Nanobody variants against V-type ATP synthase subunit F

We start with a nanobody that sits across a short helix and the neighbouring loops of its target, a bacterial V-type ATP synthase subunit F. Every structure and binding effect here is computed, not measured.

The target: MYKAAVIGDTASVSGFAALGLSVFCETESGRISKLINRLAANDFAVIYITEPAAVLVEDTIKKYRSSKLPAIVLIPAIDGNTGNGMRALHEAVEKAVGSDILNQKGA

The starting binder: EVQLVESGGGLVQPGRSLTLSCAASGFTVSRYLMGWYRQAPGKQRELVAAIQWSGTAYIDSVRGRFTISRDNAKNSIYLQMNSLRPEDTALYYCARYDVDGGTGLKKIYWGQGTQVTVSS

Predicted complex (target, then binder):
């Protein structure tokens, strides 16, 4: 089983807790940077991060760009609670890990 | 074409507030990751806040004091700066990011900047 995390503002990421992803609601640059390093050391295969959060910690993200794991994948912040933002995140997770992790609960 | 025009800077006393505005033209601000940078004398530019849809993020030193926001009808973003400190003295730039999802930033567009000076 792959370990996957999502980092960002609460509105963009909180819905994934019910779907089995490790969810981290962090929007402060120091906390996000420390979190990424901690997750990388703890066997996470993929870290999704919202674009507003990512732009504040670009140097930390670059550190892992050449590493096999974790894959760090930027996702847009969500426009509300449903719709295109949630679908885009689900598609990114499916593509990155080669499985339908988010549908295990709903289908 | 793409234009970003900052305004609202000035000289203020410590503890006071300012609101910076950035009027955009040539694109729709709601479709892009936007942010505010600042550059203090003798220092490198630093991103202080970013916004995309409802998502915001801030550097540690301004969290709780600065608020980034967007007004789609005016095609503008704002930075509300409260409890200003002398360390906030800088030239503040509005920025638009072009992001290649999954690989990071590709290109940044900048405004001309608006000066904020916090001193007694």
């Amino acid at each position: 089983m792959y370990k996957a995390a999502v980092i960002g503002d609460t509105a963009s990421v909180s819905g994934f807790a019910a779907l089995g992803l490790s969810v981290f609601c962090e929007t402060e640059s120091g906390r996000i940077s420390k979190l990424i390093n901690r997750l990388a050391a703890n066997d996470f295969a993929v870290i999704y991060i919202t674009e507003p959060a990512a732009v504040l910690v670009e140097d930390t993200i670059k550190k892992y760009r050449s590493s096999k794991l974790p894959a760090i994948v930027l996702i847009p912040a969500i426009d509300g609670n449903t719709g295109n933002g949630m679908r885009a995140l689900h598609e990114a997770v499916e593509k990155a890990v080669g499985s339908d992790i988010l549908n295990q609960k709903g289908a | 074409e793409v234009q970003l025009v900052e305004s609202g800077g000035g000289l203020v006393q410590p503890g006071r507030s300012l609101t910076l505005s950035c009027a955009a033209s040539g694109f729709t601000v709601s479709r892009y990751l936007m942010g505010w940078y600042r550059q203090a004398p003798g220092k490198q530019r630093e991103l202080v806040a970013a916004i995309q849809w409802s998502g915001t993020a801030y550097i540690d030193s301004v969290r709780g004091r600065f608020t980034i926001s967007r007004d789609n009808a005016k095609n503008s973003i704002y930075l509300q700066m409260n409890s200003l400190r002398p360390e906030d003295t800088a030239l503040y730039y509005c920025a638009r990011y072009d992001v290649d999802g999954g690989t990071g930033l590709k290109k940044i567009y900048w405004g001309q900047g608006t000066q904020v000076t916090v001193s007694s």

Numbering is sequential along each chain, with no antibody scheme. The target helix offers E51, P52, V55 and L56, and around them gather the binder's L33 in CDR1, framework L47, A50, Q52 and A57 in CDR2, and Y97, V99 and L105 in CDR3. CDR2 also hydrogen-bonds to the target's backbone at T27 and S29, and at A77 and I78. We compare each variant with the best design so far, the incumbent.

1. We first assess S54A in CDR2 with G104F in CDR3, and the binder is predicted to perform like the incumbent. The alanine gives up serine's hydrogen bond to the backbone of target I78. The phenylalanine rests against target E58 and L74, where glycine only brushed R65 and L74. The effects may cancel, or both may be small. Neither substitution is kept.

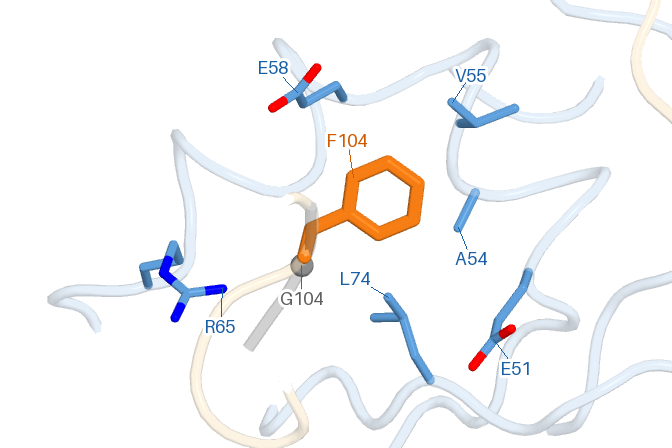
G104F is shown with the old residue in gray, the new side chain in orange, and target residues including E58, R65 and L74 in blue. Only one of the repeated predictions is pictured each time, with dashes for its possible hydrogen bonds; only those that persist from model to model count as bonds in the text.

2. Following I59V in CDR2 and G101K in CDR3, the modelled complex is about equally stable. Valine, like isoleucine, only skims target S29 and L56. The glycine grazed target E51 and L74, and the lysine finds no lasting partner despite that nearby acid. The incumbent stays.

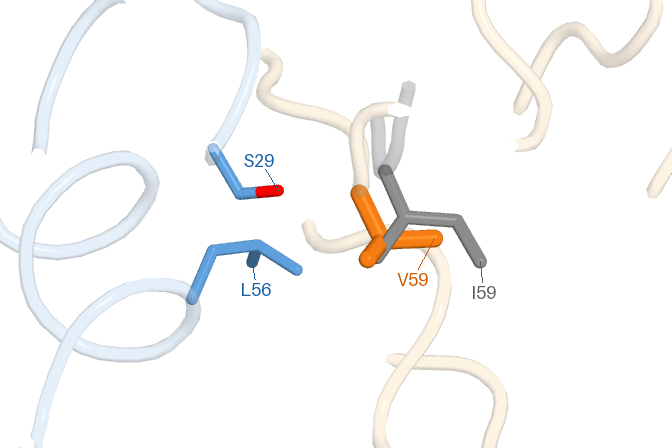
I59V is shown beside target S29 and L56.

3. With G104F alone, the interface is expected to bind much as before. The ring lies against target V55, E58 and L74, far more contact than glycine made, so the contacts don't explain the lack of gain. We keep the starting design.

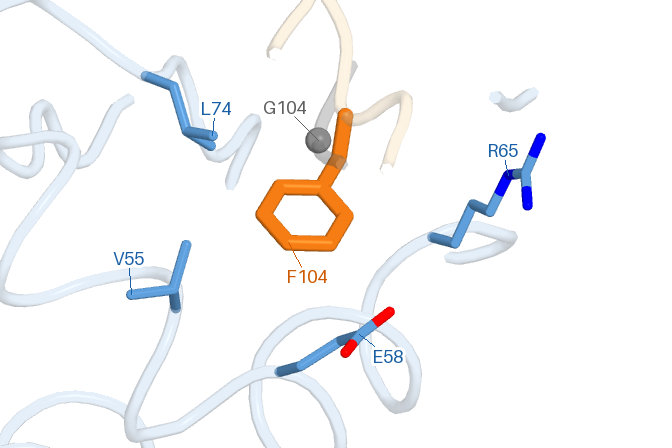
G104F appears with target V55, E58, R65 and L74.

4. Next we assess Y97I in CDR3, and the binder is predicted to outperform the incumbent. Tyrosine pressed against target V55, whereas isoleucine hardly reaches it. So the gain comes with less direct contact, perhaps because a compact nonpolar side chain lets CDR3 settle more comfortably. Y97I is carried forward.

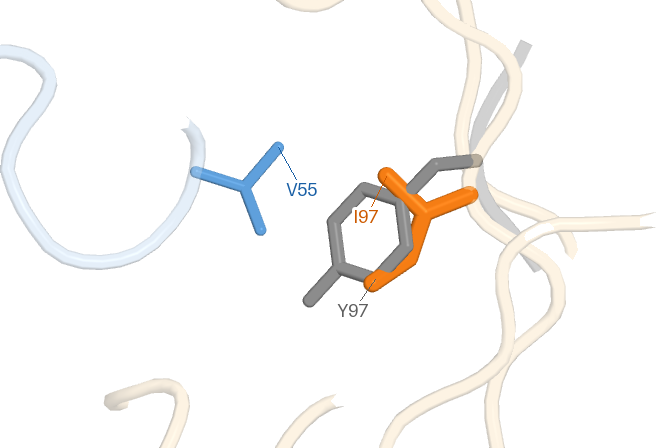
Y97I is shown next to target V55.

5. Following A50I in CDR2, the modelled complex is far less stable. The alanine's methyl group sits directly on target P52, and with isoleucine the binder has no reliable placement. Most likely there is no room for a branched side chain here. Alanine stays.

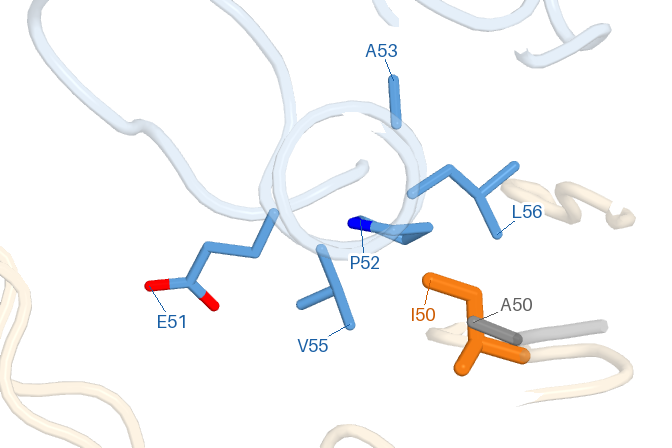
A50I is shown with target E51, P52, A53, V55 and L56.

6. With I51L in CDR2 and G104K, the interface is expected to bind far worse. The original residues made only glancing contacts, isoleucine with target P52 and glycine with target R65 and L74. No trustworthy bound structure emerges for the variant. Lysine may be repelled by target R65, or leucine may disturb CDR2; we can't separate the two, and drop both.

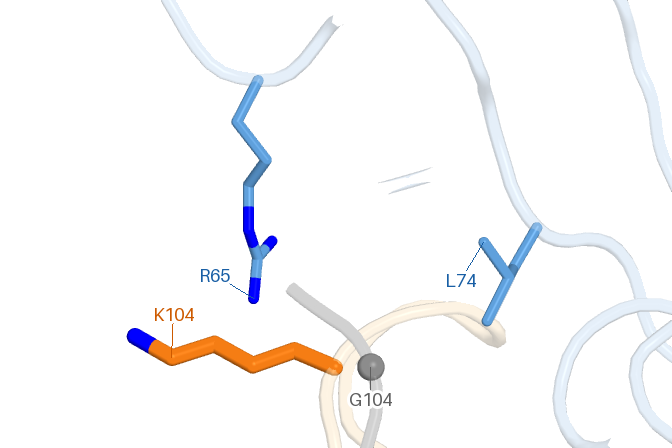
G104K is laid onto the earlier design's pose, near target R65 and L74.

7. We assess G55I in CDR2, and the binder is predicted to fall far below the incumbent. The glycine lies just within reach of target D9, P52 and A77, while the variant can't be placed with confidence. Isoleucine may crowd those residues or resist a backbone turn that glycine makes easily. We keep glycine.

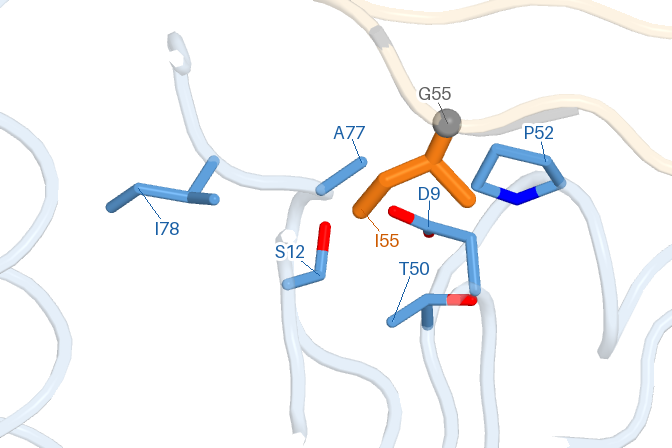
G55I is laid onto the earlier design's pose, among target residues including D9, P52 and A77.

8. Following A57L in CDR2, the computed complex is much less stable. Alanine nestles among target T27, P52 and L56, and leucine leaves the binding geometry uncertain. The niche is largely nonpolar, but apparently a methyl group already fills it. The incumbent stands.

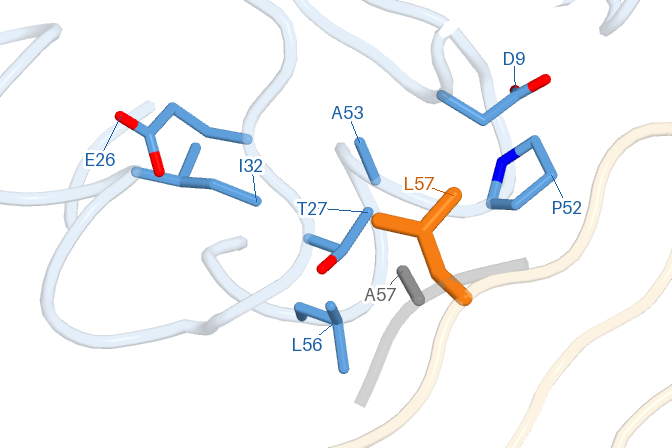
A57L appears with target residues including T27, P52 and L56.

9. For the Y58I variant in CDR2, the interface is predicted to bind about the same. This position hydrogen-bonds to target T27 and S29 backbone to backbone, and isoleucine preserves that pairing, which probably explains the tolerance. A bond from the binder's T103 backbone to target R65 disappears at no evident net cost. Tyrosine stays.

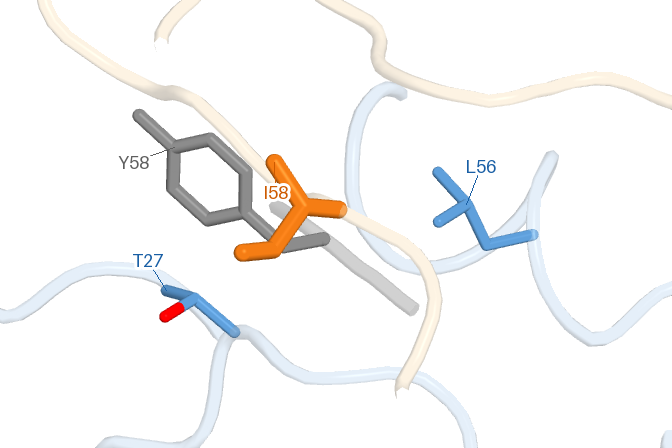
Y58I is shown with target T27 and L56.

10. Now we assess Q52S in CDR2, and the binder is predicted to underperform the incumbent by a wide margin. Glutamine hydrogen-bonds to target E51 and the backbone of target A77, while lying against target P52 and P76. The serine variant has no dependable pose; its side chain is presumably too short to bridge helix and loop. We keep glutamine.

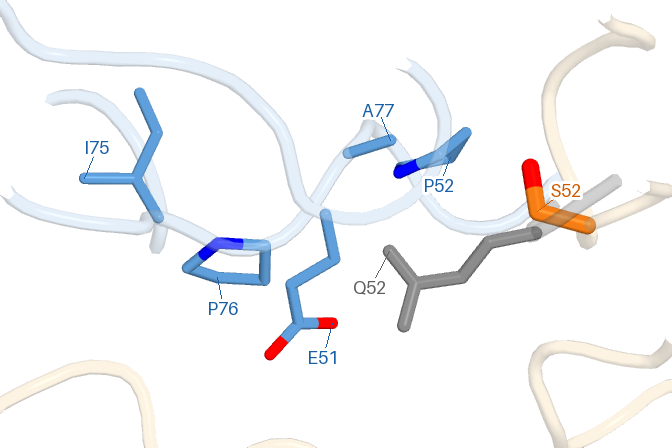
Q52S is shown among target E51, P52, I75, P76 and A77.

11. Following S54I and G104R, the modelled complex is far less stable. In this incumbent the serine lightly touches target D9, A11 and I78, and the glycine target R65 and L74. The variant finds no convincing fit. Crowding in CDR2 and repulsion between the arginines are both plausible, but neither is isolated. Both substitutions are set aside.

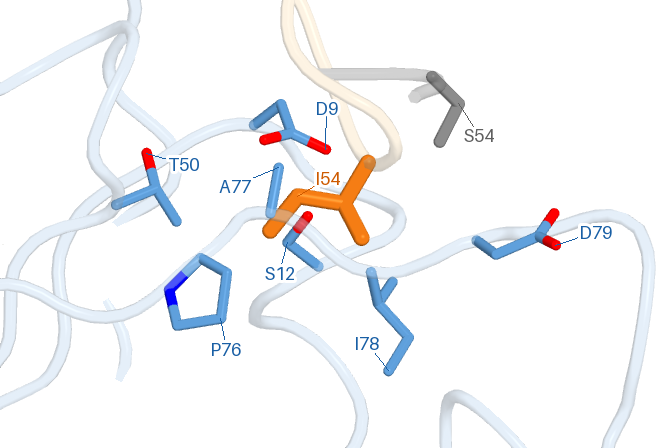
S54I is laid onto the earlier design's pose, with target residues including D9, A77 and I78.

12. For the I97Q variant, the interface is expected to bind worse. Glutamine restores close contact with target V55, and binder L105 gains contact with target L74, but binder T103 loses its backbone bond to target R65. As with tyrosine, a more polar residue that touches more fares worse than isoleucine, suggesting that local fit matters more than contact here. Isoleucine stays.

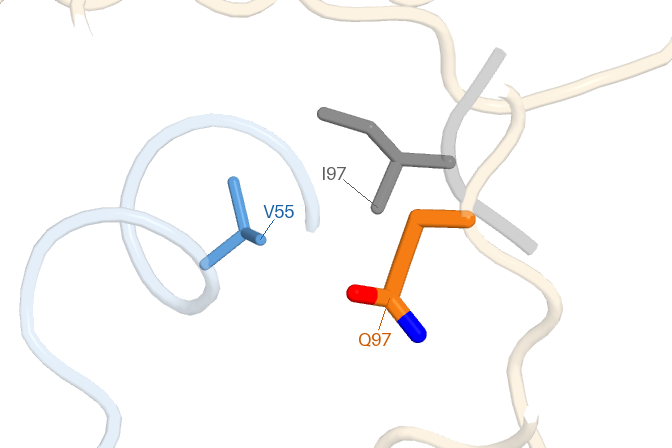
I97Q is shown beside target V55.

13. We assess G104F again, now alongside I97, and the binder is predicted to outperform the incumbent. Where glycine offered almost nothing, the ring meets target A54, V55, E58, I61 and L74. Binder K106 gains a salt bridge to target E58, while binder L105 stops leaning on that residue. Only position 97 differs from step 3, so isoleucine may let the ring seat more fully on this mostly hydrophobic patch. G104F is carried forward.

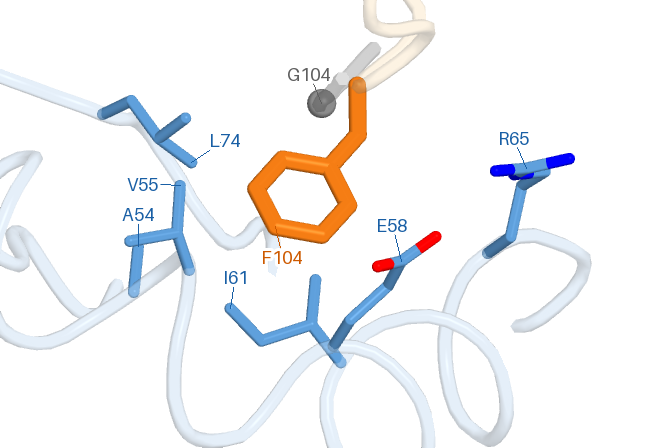
G104F appears with target A54, V55, E58, I61, R65 and L74.

14. Following A50F, the computed complex is far less stable. Alanine's snug contact with target P52 gives way to an unresolved arrangement. An aromatic ring and a branched chain have now both fared badly here, which points to a limit on size. The incumbent holds.

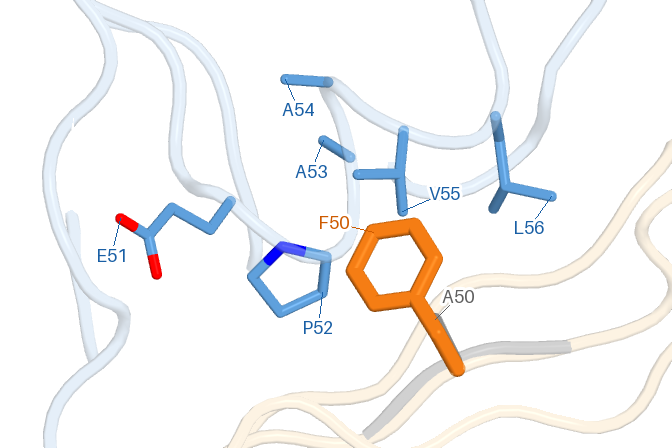
A50F is laid onto the earlier design's pose, against target E51 through L56.

15. For the S54F variant, the interface is predicted to bind far worse. Serine here hydrogen-bonds to the backbone of target I78 and G80, and phenylalanine yields no credible placement. Since losing the hydroxyl was tolerated in step 1, the likelier trouble is fitting a rigid ring into the loop as it now stands. The substitution is dropped.

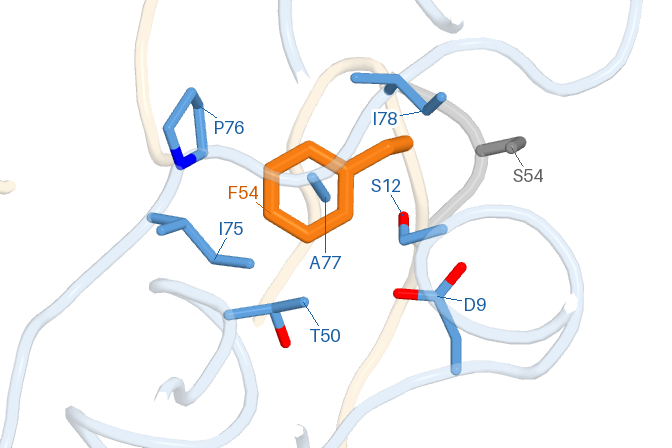
S54F is laid onto the earlier design's pose, near target residues including D9, P76, A77 and I78.

16. We assess W53G with S54A in CDR2, and the binder is predicted to outperform the incumbent. Tryptophan lay against target I78 and D79, which glycine merely grazes. Serine's bonds to target I78 and G80 give way to a backbone-to-backbone bond between the new alanine and I78, and binder F104 loses its contact with target V55. A leaner, more flexible loop may favor that backbone pairing, though the credit belongs to the pair. Both are carried forward.

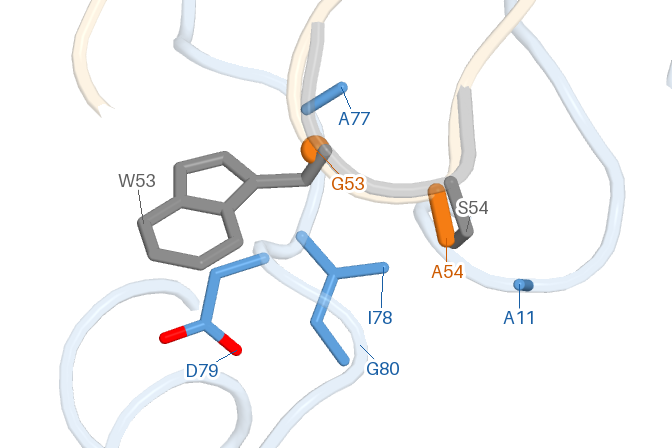
W53G and S54A are shown with target A11, A77, I78, D79 and G80.

17. Following G55A, the modelled complex is less stable. The new methyl group presses on target D9, which glycine only skimmed, and binder A54 loses its backbone bond to target I78. Together with step 7, this suggests that even a small side chain unsettles the loop here. Glycine stays.

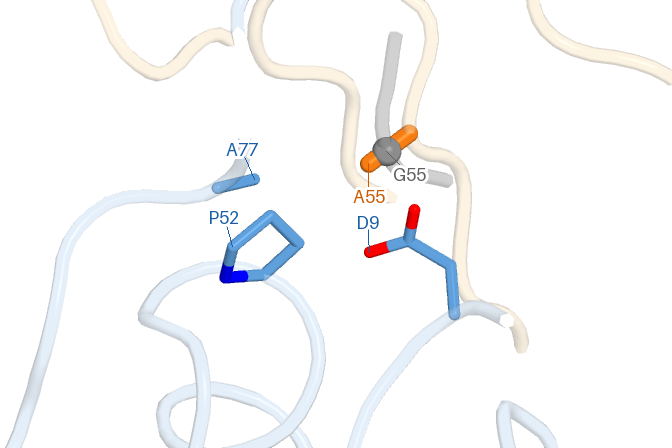
G55A is shown near target D9, P52 and A77.

18. For the F104I variant, the interface is expected to bind about as well. In the incumbent the ring lies on target I61, I72 and L74, while isoleucine leans on target E58 and I61. The patch seems to accept hydrophobic bulk without requiring an aromatic ring. With no clear gain, we keep phenylalanine.

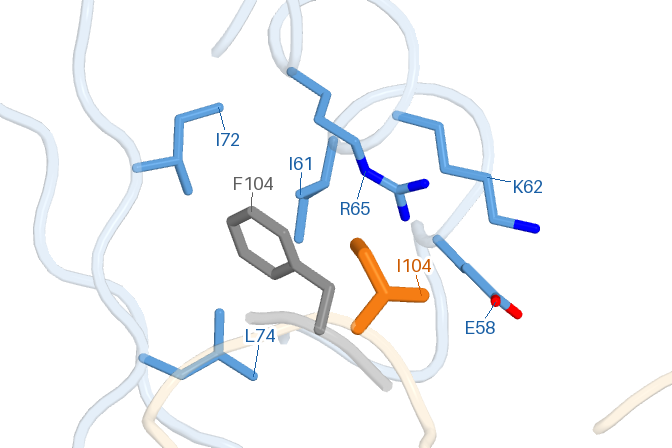
F104I appears with target E58, I61, K62, R65, I72 and L74.

19. We assess A54L, and the binder is predicted to perform like the incumbent. Leucine keeps the backbone bond to target I78 and adds packing against target A11, I78 and G80, while binder D60 loses a bond to the backbone of target S29. So a larger side chain can fit here, perhaps through leucine's shape or because binder W53 is gone. Alanine stays.

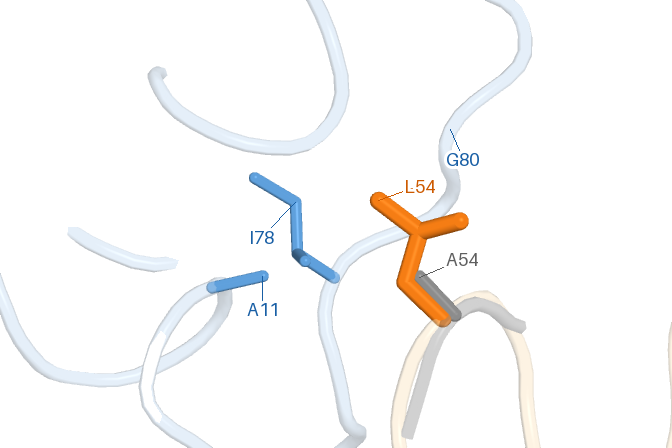
A54L is shown with target A11, I78 and G80.

The top-ranked variant is the one from step 16, carrying W53G, S54A, Y97I and G104F. It is predicted to bind far better than the start, with a confidently modelled interface.

Its sequence: EVQLVESGGGLVQPGRSLTLSCAASGFTVSRYLMGWYRQAPGKQRELVAAIQGAGTAYIDSVRGRFTISRDNAKNSIYLQMNSLRPEDTALYYCARIDVDGGTFLKKIYWGQGTQVTVSS

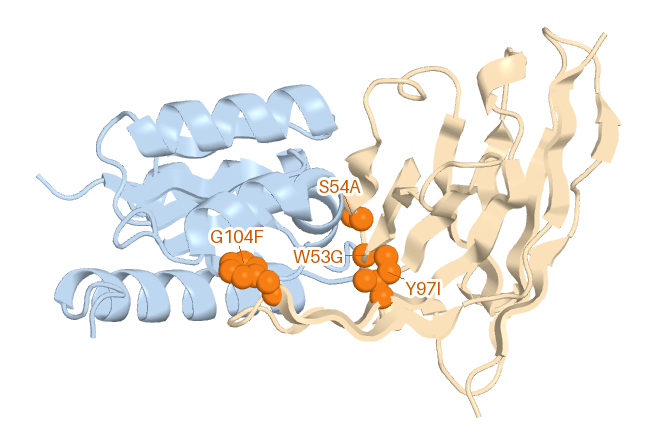
The whole final complex is shown with the target in pale blue, the binder in pale orange, and the side chains that differ from the start as orange spheres.

So what does this target want from a binder? The predictions favor a close fit around target P52, with small alanines at binder positions 50 and 57 and a long, polar glutamine at 52 to link target E51 and A77. Binder L33 and L47 cover the same helix, though neither is varied. Backbone hydrogen bonds from binder positions 54 and 58 hold the flanking segments, and those side chains have some latitude. The favored CDR2 has G53 and A54 together, followed by G55.

In CDR3, the predictions favor isoleucine at 97 and, with it, a hydrophobic phenylalanine or isoleucine at 104 facing the patch around target I61. In the top variant, binder K106 also pairs with target E58.

They disfavor bulk at binder positions 50 and 57, a side chain at 55, shortening Q52, glutamine at 97, and phenylalanine at 54 beside W53. Positive charge at 104, near target R65, is suspect too, although it only ever appears alongside a second substitution.